A site made of an exposed strand and proline-rich loops asks a binder to do several things at once: satisfy backbone hydrogen bonds, cover scattered nonpolar surfaces and accommodate charges of both signs. That was the problem posed by this cupin type-2 domain-containing protein from Planctomycetia. Every structure and outcome here reflects a computer model's reading of the interface, and none was measured in a laboratory.

The target sequence: MVKVLQASELPFIEVPRISTRVHSDSGVGANETTVWEQWMESDGFIPMHYHDTEEVLVIMSGTISLELDGRAIRLNAPASIIVEQEELHGIRPVGTEKVHLFGIFPTAFPKIFDESGRPRPLPTHDQTMTENPYDS

The starting minibinder, 77 residues long: MKEFVANLLLTEEEIEEIREFFRKLVREKEKDPDREEKMGKIKLYFEEKGNRVNVVFYTENDEAAEEFKEFIKSLKR

This is the structural model for those sequences.
């Protein structure tokens, strides 16, 4: 079976400084993948966190500081980042451009954990909708 | 907490206008000198229902809820 969804039909979530479109996850009918498309204002950021799986980040536009445990890497788009399972990372825009990126997971049910190992809500429309995952 | 849901026939341009209004609203409330914390929880969500779109707006700020409702009414005049 093939499921085709136009971008305008996909869930779209606005929180302060970060917008997310969901191309794939359990909510749109995927069984094995998640794909988030995100736009981040230049004064936004994604705090340090990790996942229960590998994550691929594809930076489509902008410049970021990829924050890692004890170091940082500056990247100009276009670039790809492969984050291993349980690897701490964060993303900060550099300069005044918005950042446009995709986050890709090999599960339809990714989990997010903060630096202390506590679970964080997903940026998507799910049972934790009363929290902004990026405003802590 | 206030939840506002409207089921609307929207063009892509109108959806973008709602998104832009949300972003401006966040910025304006952040600048308010009488603001205690941020607006609290605030989120805008779109979901398609057939050929219409549900616009779902969550906020803990009563003024933001009223401003959003007024904007939606003015958009569909």
């Amino acid at each position: 079976m093939v499921k085709v969804l136009q971008a305008s039909e996909l869930p779209f979530i606005e929180v302060p400084r970060i917008s997310t479109r969901v191309h794939s996850d359990s909510g749109v009918g995927a069984n094995e993948t998640t794909v988030w498309e995100q736009w981040m204002e230049s004064d936004g950021f994604i705090p340090m966190h990790y996942h229960d799986t590998e994550e691929v980040l594809v930076i489509m536009s902008g410049t970021i500081s990829l924050e890692l445990d004890g170091r940082a890497i500056r990247l100009n788009a276009p670039a790809s980042i492969i984050v291993e399972q349980e690897e701490l990372h964060g993303i900060r825009p550099v300069g005044t451009e918005k950042v446009h990126l995709f986050g890709i997971f090999p599960t339809a049910f990714p989990k997010i954990f903060d630096e202390s190992g506590r679970p964080r809500p997903l940026p998507t429309h799910d049972q934790t909708m009363t929290e902004n995952p990026y405003d802590s | 907490m206030k939840e506002f849901v409207a089921n609307l026939l929207l063009t892509e341009e109108e959806i973008e206008e709602i998104r832009e209004f949300f972003r401006k609203l966040v910025r304006e409330k952040e600048k308010d000198p009488d603001r205690e914390e941020k607006m609290g929880k605030i989120k805008l969500y779109f979901e398609e229902k057939g050929n219409r779109v549900n616009v779902v707006f969550y906020t803990e700020n009563d003024e933001a809820a009223e401003e959003f409702k007024e904007f939606i009414k003015s958009l569909k005049r």

The binder's second strand paired with the target's strand at F12 and E14, while its first helix lay against the target's F12 to R17 stretch. Each step made substitutions in the template, meaning the best binder so far.

Step 1 was F46I, in the second strand, where the phenylalanine shared a backbone hydrogen bond with target F12. It was predicted to destabilize the complex, and the variant could not be placed reliably. Isoleucine can make the same backbone bond, so that contact does not explain the loss.

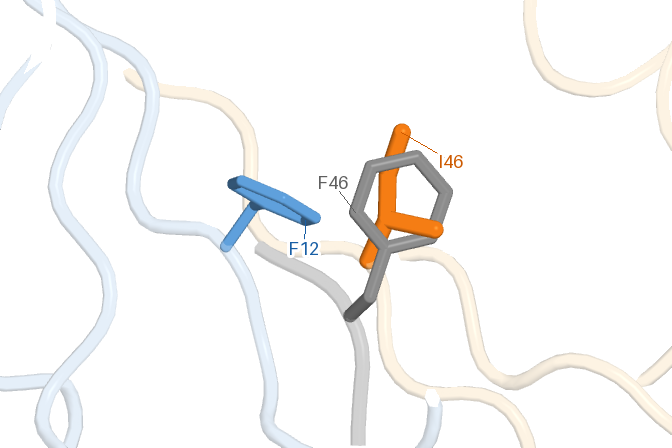
F46I beside target F12, with the old side chain in gray, the new one in orange and the target's residues in blue. The close-ups each come from a single predicted structure, whose polar contacts are dashed; the discussion ignores those that don't recur across predictions.

Step 2 moved to the first helix with F22L, replacing a ring that rested against target E14 and V15. The prediction was a less stable complex, with no dependable binding position. Leucine is hydrophobic too, but perhaps too small or differently shaped to fill the ring's place.

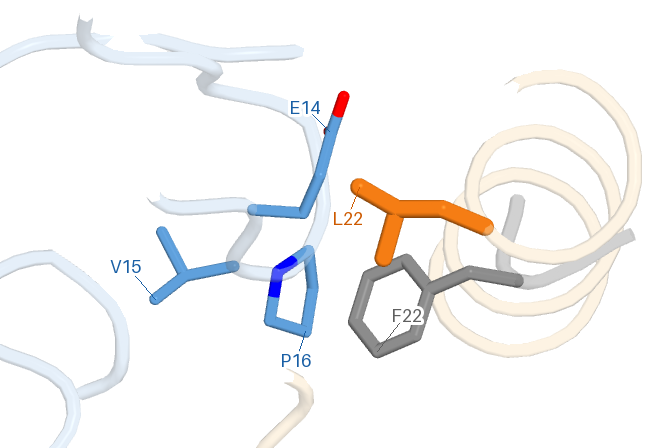
F22L, overlaid on the template's pose, near target E14, V15 and P16.

In step 3, F22Y added a hydroxyl to that same ring over target E14 and V15. This too was predicted to destabilize the complex, leaving the docking uncertain. Aromaticity alone seemed insufficient, and the hydroxyl may have lacked room or a hydrogen-bonding partner.

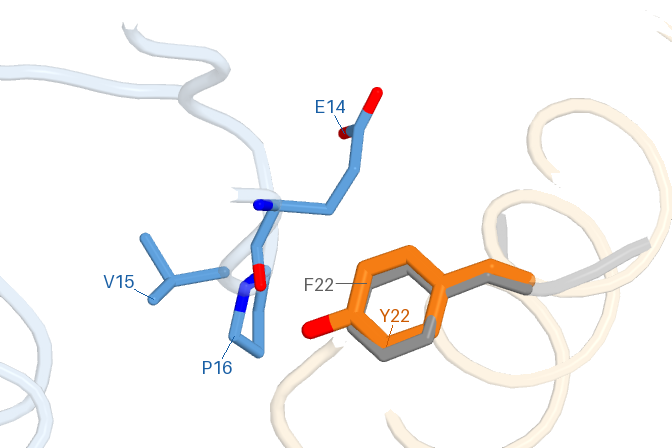
F22Y, overlaid on the template's pose, with target E14, V15 and P16.

Step 4, F22E, put a carboxylate where the ring had met target E14 and V15. Destabilization was again predicted, without a trustworthy arrangement. Repulsion from target E14 may have contributed, but the three replacements together suggested a nonpolar space closely fitted to phenylalanine.

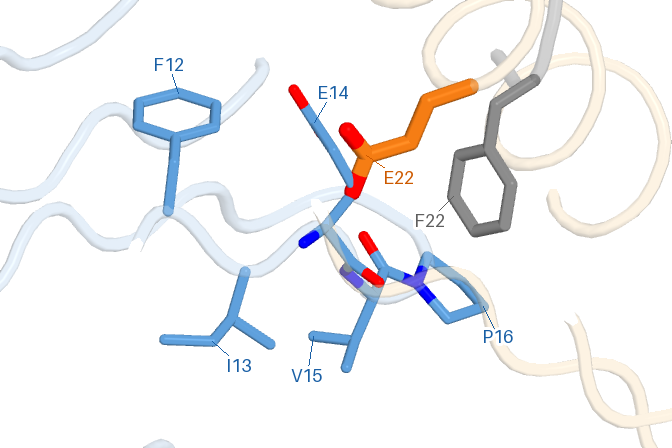
F22E, overlaid on the template's pose, alongside target F12 through P16.

Step 5 was G40F, in the second helix, where the glycine had no lasting contact with the target. The substitution was predicted to stabilize the complex and entered the template. The binder shifted, and the new ring lay against target P47 and R120. Binder E36 also reached both residues, forming a salt bridge with the arginine, and binder K43 hydrogen-bonded to the backbone of target L122. The ring probably gave this helix a nonpolar foothold on the loops, and removing a glycine may have steadied the helix itself.

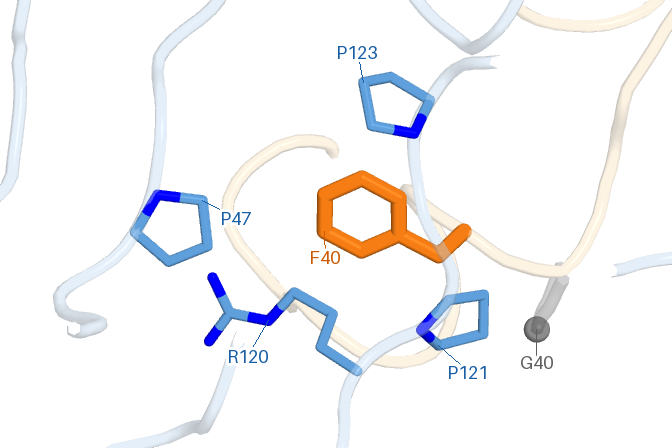
G40F among target P47, R120, P121 and P123, with the earlier binder superposed on the new pose.

Step 6, E28K, reversed a charge at a first-helix position that made no persistent target contact. A more stable complex was predicted, so the lysine was kept. It did not engage the target either, although binder P33 now touched target D43. The contacts offer little explanation, and any benefit was presumably indirect.

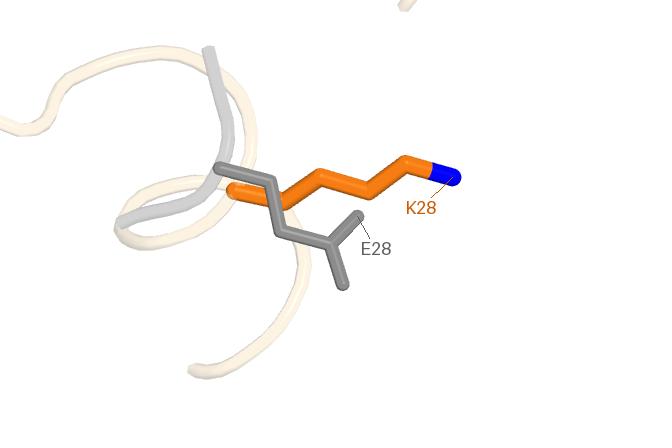
E28K, with no target residue near enough to be drawn.

Step 7 combined K38E/E47M/E48P. In the second helix, K38 had grazed target P16; in the second strand, E47 had no regular partner and E48 just brushed target E9. Together they were predicted to stabilize the complex, and all three were carried forward. Binder E38 still only grazed the proline, but M47 settled against target P11 and Y134, and P48 against target E9 and L10. Binder F46 regained its backbone bond to target F12 and packed against it, while binder P33 and F40 lost target D43 and P47, respectively. Trading two acids for nonpolar groups beside an acidic stretch plausibly helped, though no substitution was tested alone.

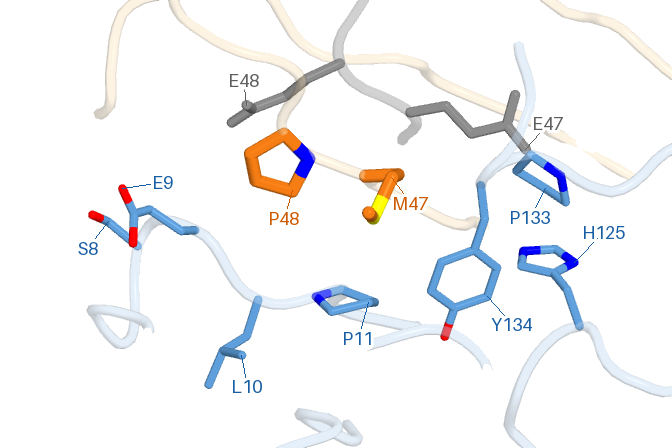
E47M and E48P with target S8 through P11, H125, P133 and Y134.

Step 8, L44F, enlarged a second-strand residue that met target E14 through both packing and a backbone hydrogen bond. It was predicted to destabilize the complex severely, and no convincing placement emerged. The broader ring may have been unable to fit without disturbing the strand pairing.

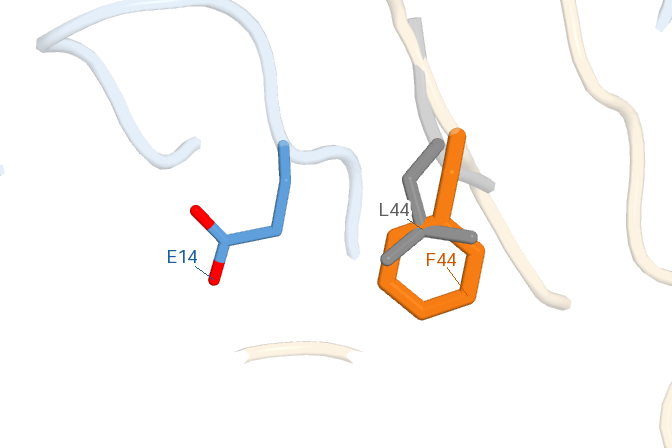
L44F next to target E14.

Step 9 made M39W/F40Q in the second helix, where M39 had covered target F45 and P47, and F40 target R120 and P121. The pair lowered the predicted stability of the complex. The binder moved, the tryptophan went to target P16, and the glutamine found no steady partner. Binder E36 lost its packing and its salt bridge to target R120. The helix had apparently surrendered its foothold, through either change or both.

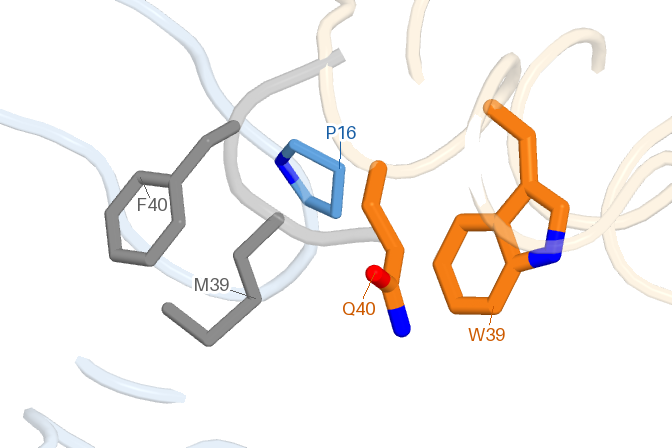
M39W/F40Q near target P16, with the earlier binder superposed on the new pose.

In step 10, F40W/I42E changed the ring lying on target R120 and P121, along with the second-strand isoleucine on target P16. Strong destabilization was predicted, and the binder's position became uncertain. Burying a carboxylate against proline could be costly, but the tryptophan might also have been too bulky.

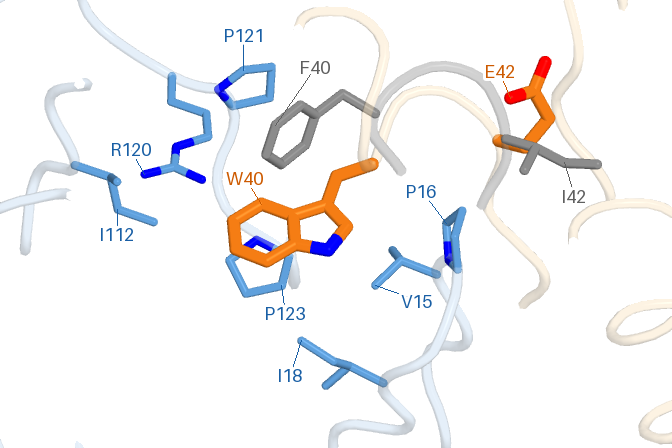
F40W/I42E with target V15, P16, I18, I112, R120, P121 and P123.

Step 11, N7D/K29Y, altered the first strand and first helix at residues without sustained target contacts. It was predicted to stabilize the complex, and both substitutions joined the template. Neither new residue gained a steady partner. Binder M39 lost target F45, and binder E36 drew near the like-charged target D114, neither of which explains the gain.

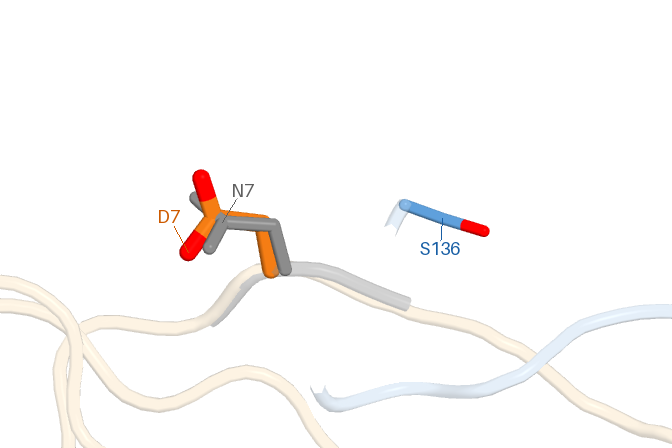
N7D and target S136.

Step 12 was R19Q/E30K. In the first helix, R19 had packed against target F12 and E14 and formed a salt bridge with the latter, while E30, in the following loop, had paired with target R17. The complex was predicted to be far less stable. The glutamine kept the packing and hydrogen-bonded to target E14, whereas the lysine scarcely reached target R17. Losing two salt bridges probably outweighed a new one from binder D34 to target R92 and the return of binder M39 to target F45.

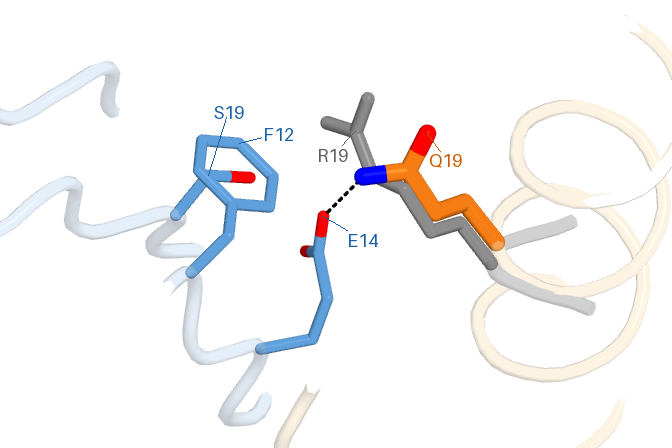
R19Q with target F12, E14 and S19.

Step 13 introduced E3L/M39K. The first-strand glutamate had sat near another acid, target E131, and the methionine on target P47. Predicted stability was essentially unchanged, and the template stayed. The leucine packed against target M129, while the lysine lay along target F45 and P47 and hydrogen-bonded to the target backbone at P16 and F45. Binder Y45, however, lost target H125, so gains and losses may have cancelled.

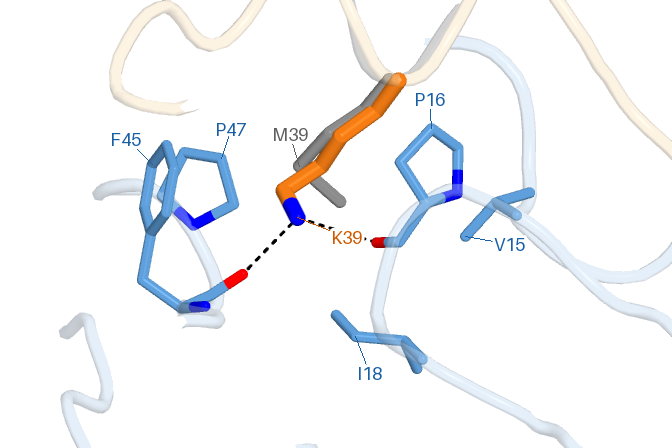
M39K among target V15, P16, I18, F45 and P47.

Step 14 made E30K alone, replacing the salt-bridge partner of target R17. This was predicted to destabilize the complex greatly. The lysine only skimmed target P16 and R17, and binder F40 lost target P121. The binder's D34 and M39 contacts from step 12 reappeared, and its P33 met target R17, without compensating. The reversal was thus sufficient for a large loss, probably because it turned attraction into repulsion; the effect of R19Q by itself remained unknown.

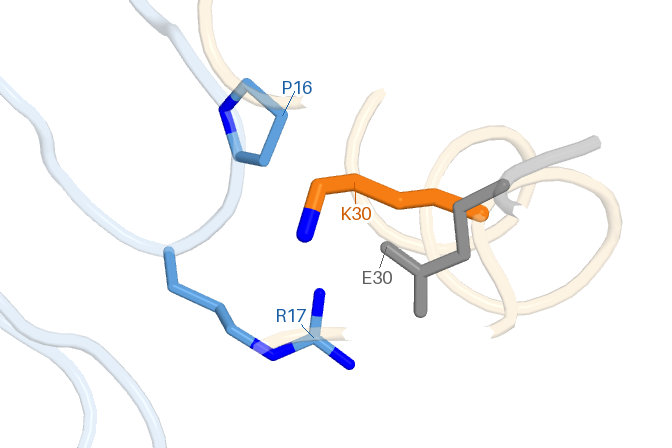
E30K beside target P16 and R17.

Step 15, I42M, exchanged the branched side chain on target P16 for a flexible one. It was predicted neither to stabilize nor to destabilize the complex appreciably, and was not retained. Methionine made glancing contacts with target E14, V15 and P16, and binder Y45 lost target H125. The position seemed to allow some variation in nonpolar shape.

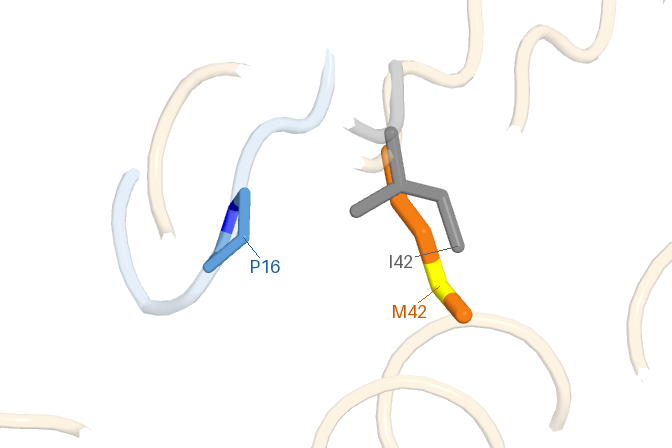
I42M next to target P16.

In step 16, F46V replaced a residue that now both packed against target F12 and bonded to its backbone. The predicted stability stayed about level, so the template kept phenylalanine. Valine preserved both contacts, suggesting that the ring was dispensable here. Isoleucine had fared worse in an earlier template, and the contacts do not reveal whether the side chain or its surroundings made the difference.

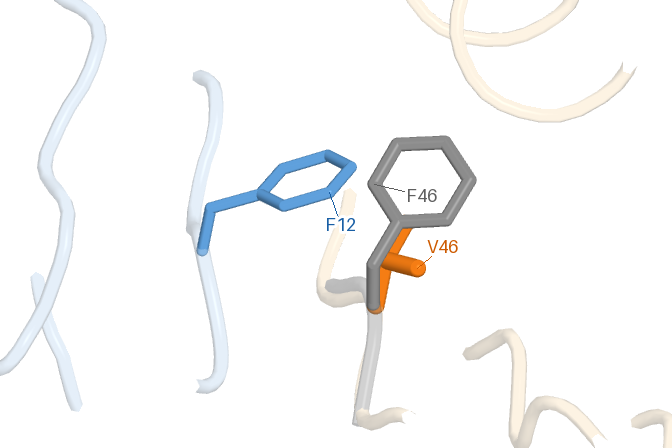
F46V beside target F12.

Step 17, F40R, put a positive charge in place of the ring on target R120 and P121. The model predicted destabilization. The binder shifted, with the arginine forming a salt bridge to target D135 and binder Y58 touching target T130, while binder E36 left target P47, D114 and R120. Arginine was probably a poor neighbor for target R120, and its new pairing apparently could not replace the foothold.

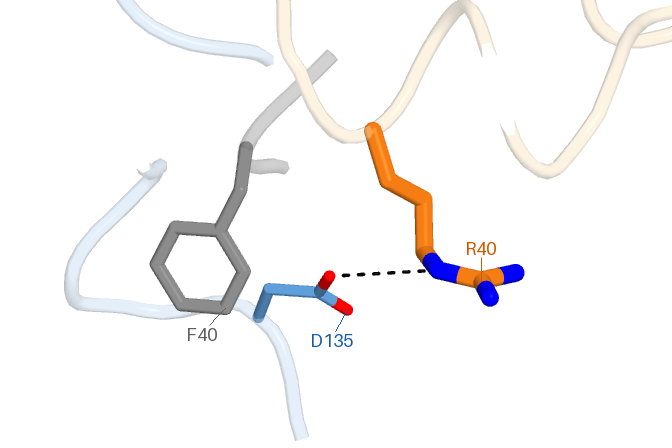
F40R and target D135, with the earlier binder superposed on the new pose.

Step 18 repeated L44F in the template that now carried N7D/K29Y, where the leucine still packed against target E14 and bonded to its backbone. Once more a large destabilization was predicted, with no reliable docking. The repetition supported the inference that this position had little room for a ring.

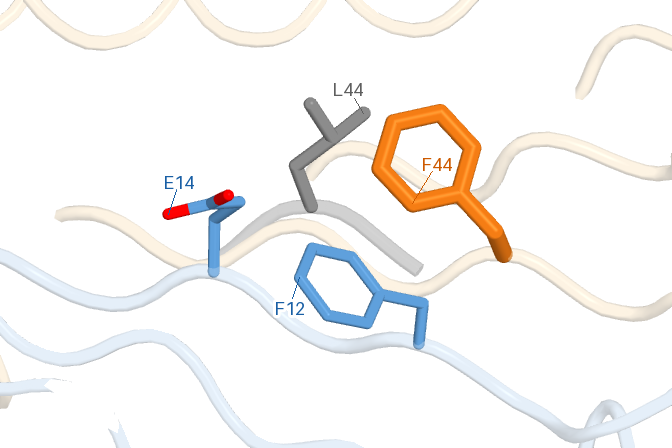
L44F, overlaid on the template's pose, with target F12 and E14.

The best design was the template from step 11, carrying N7D/E28K/K29Y/K38E/G40F/E47M/E48P. It was predicted to form a far more stable complex than the starting binder, with a confidently modelled interface.

Its sequence: MKEFVADLLLTEEEIEEIREFFRKLVRKYEKDPDREEEMFKIKLYFMPKGNRVNVVFYTENDEAAEEFKEFIKSLKR

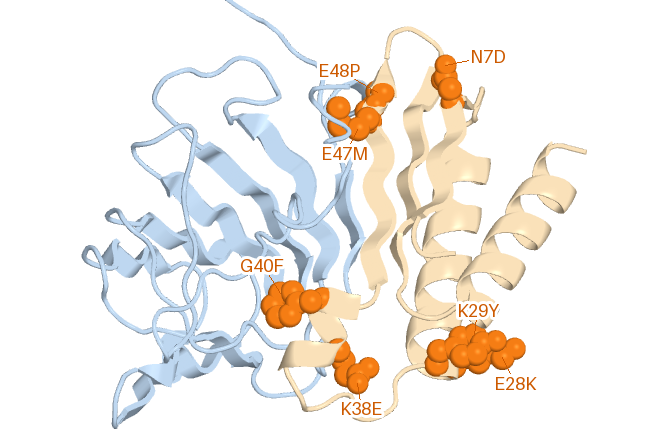
The whole final complex, with the target in pale blue, the binder in pale orange and the side chains that differ from the start as orange spheres.

For this target, the predictions favored a binder strand whose positions 44 and 46 paired with the backbone of target E14 and F12. Around that pairing, they preferred leucine to phenylalanine at binder position 44, and phenylalanine to every alternative tried at 22. Methionine at 42 and valine at 46 were tolerated in the best design, although isoleucine at 46 was disfavored in the starting one. The binder's clearest charge requirement was an acid at 30 facing target R17; its R19 and R23 also paired with target E14, but neither was tested alone.

Beyond that core, the predictions favored nonpolar contact with the target's loops: phenylalanine at binder position 40 against target R120 and P121 and, as part of a combined change, methionine at 47 and proline at 48 over target E9 to P11 and Y134. They argued against lysine at binder position 30, arginine at 40 and a ring at 44, and more tentatively against an acid at 42. New salt bridges elsewhere did not rescue variants that gave up the established contacts.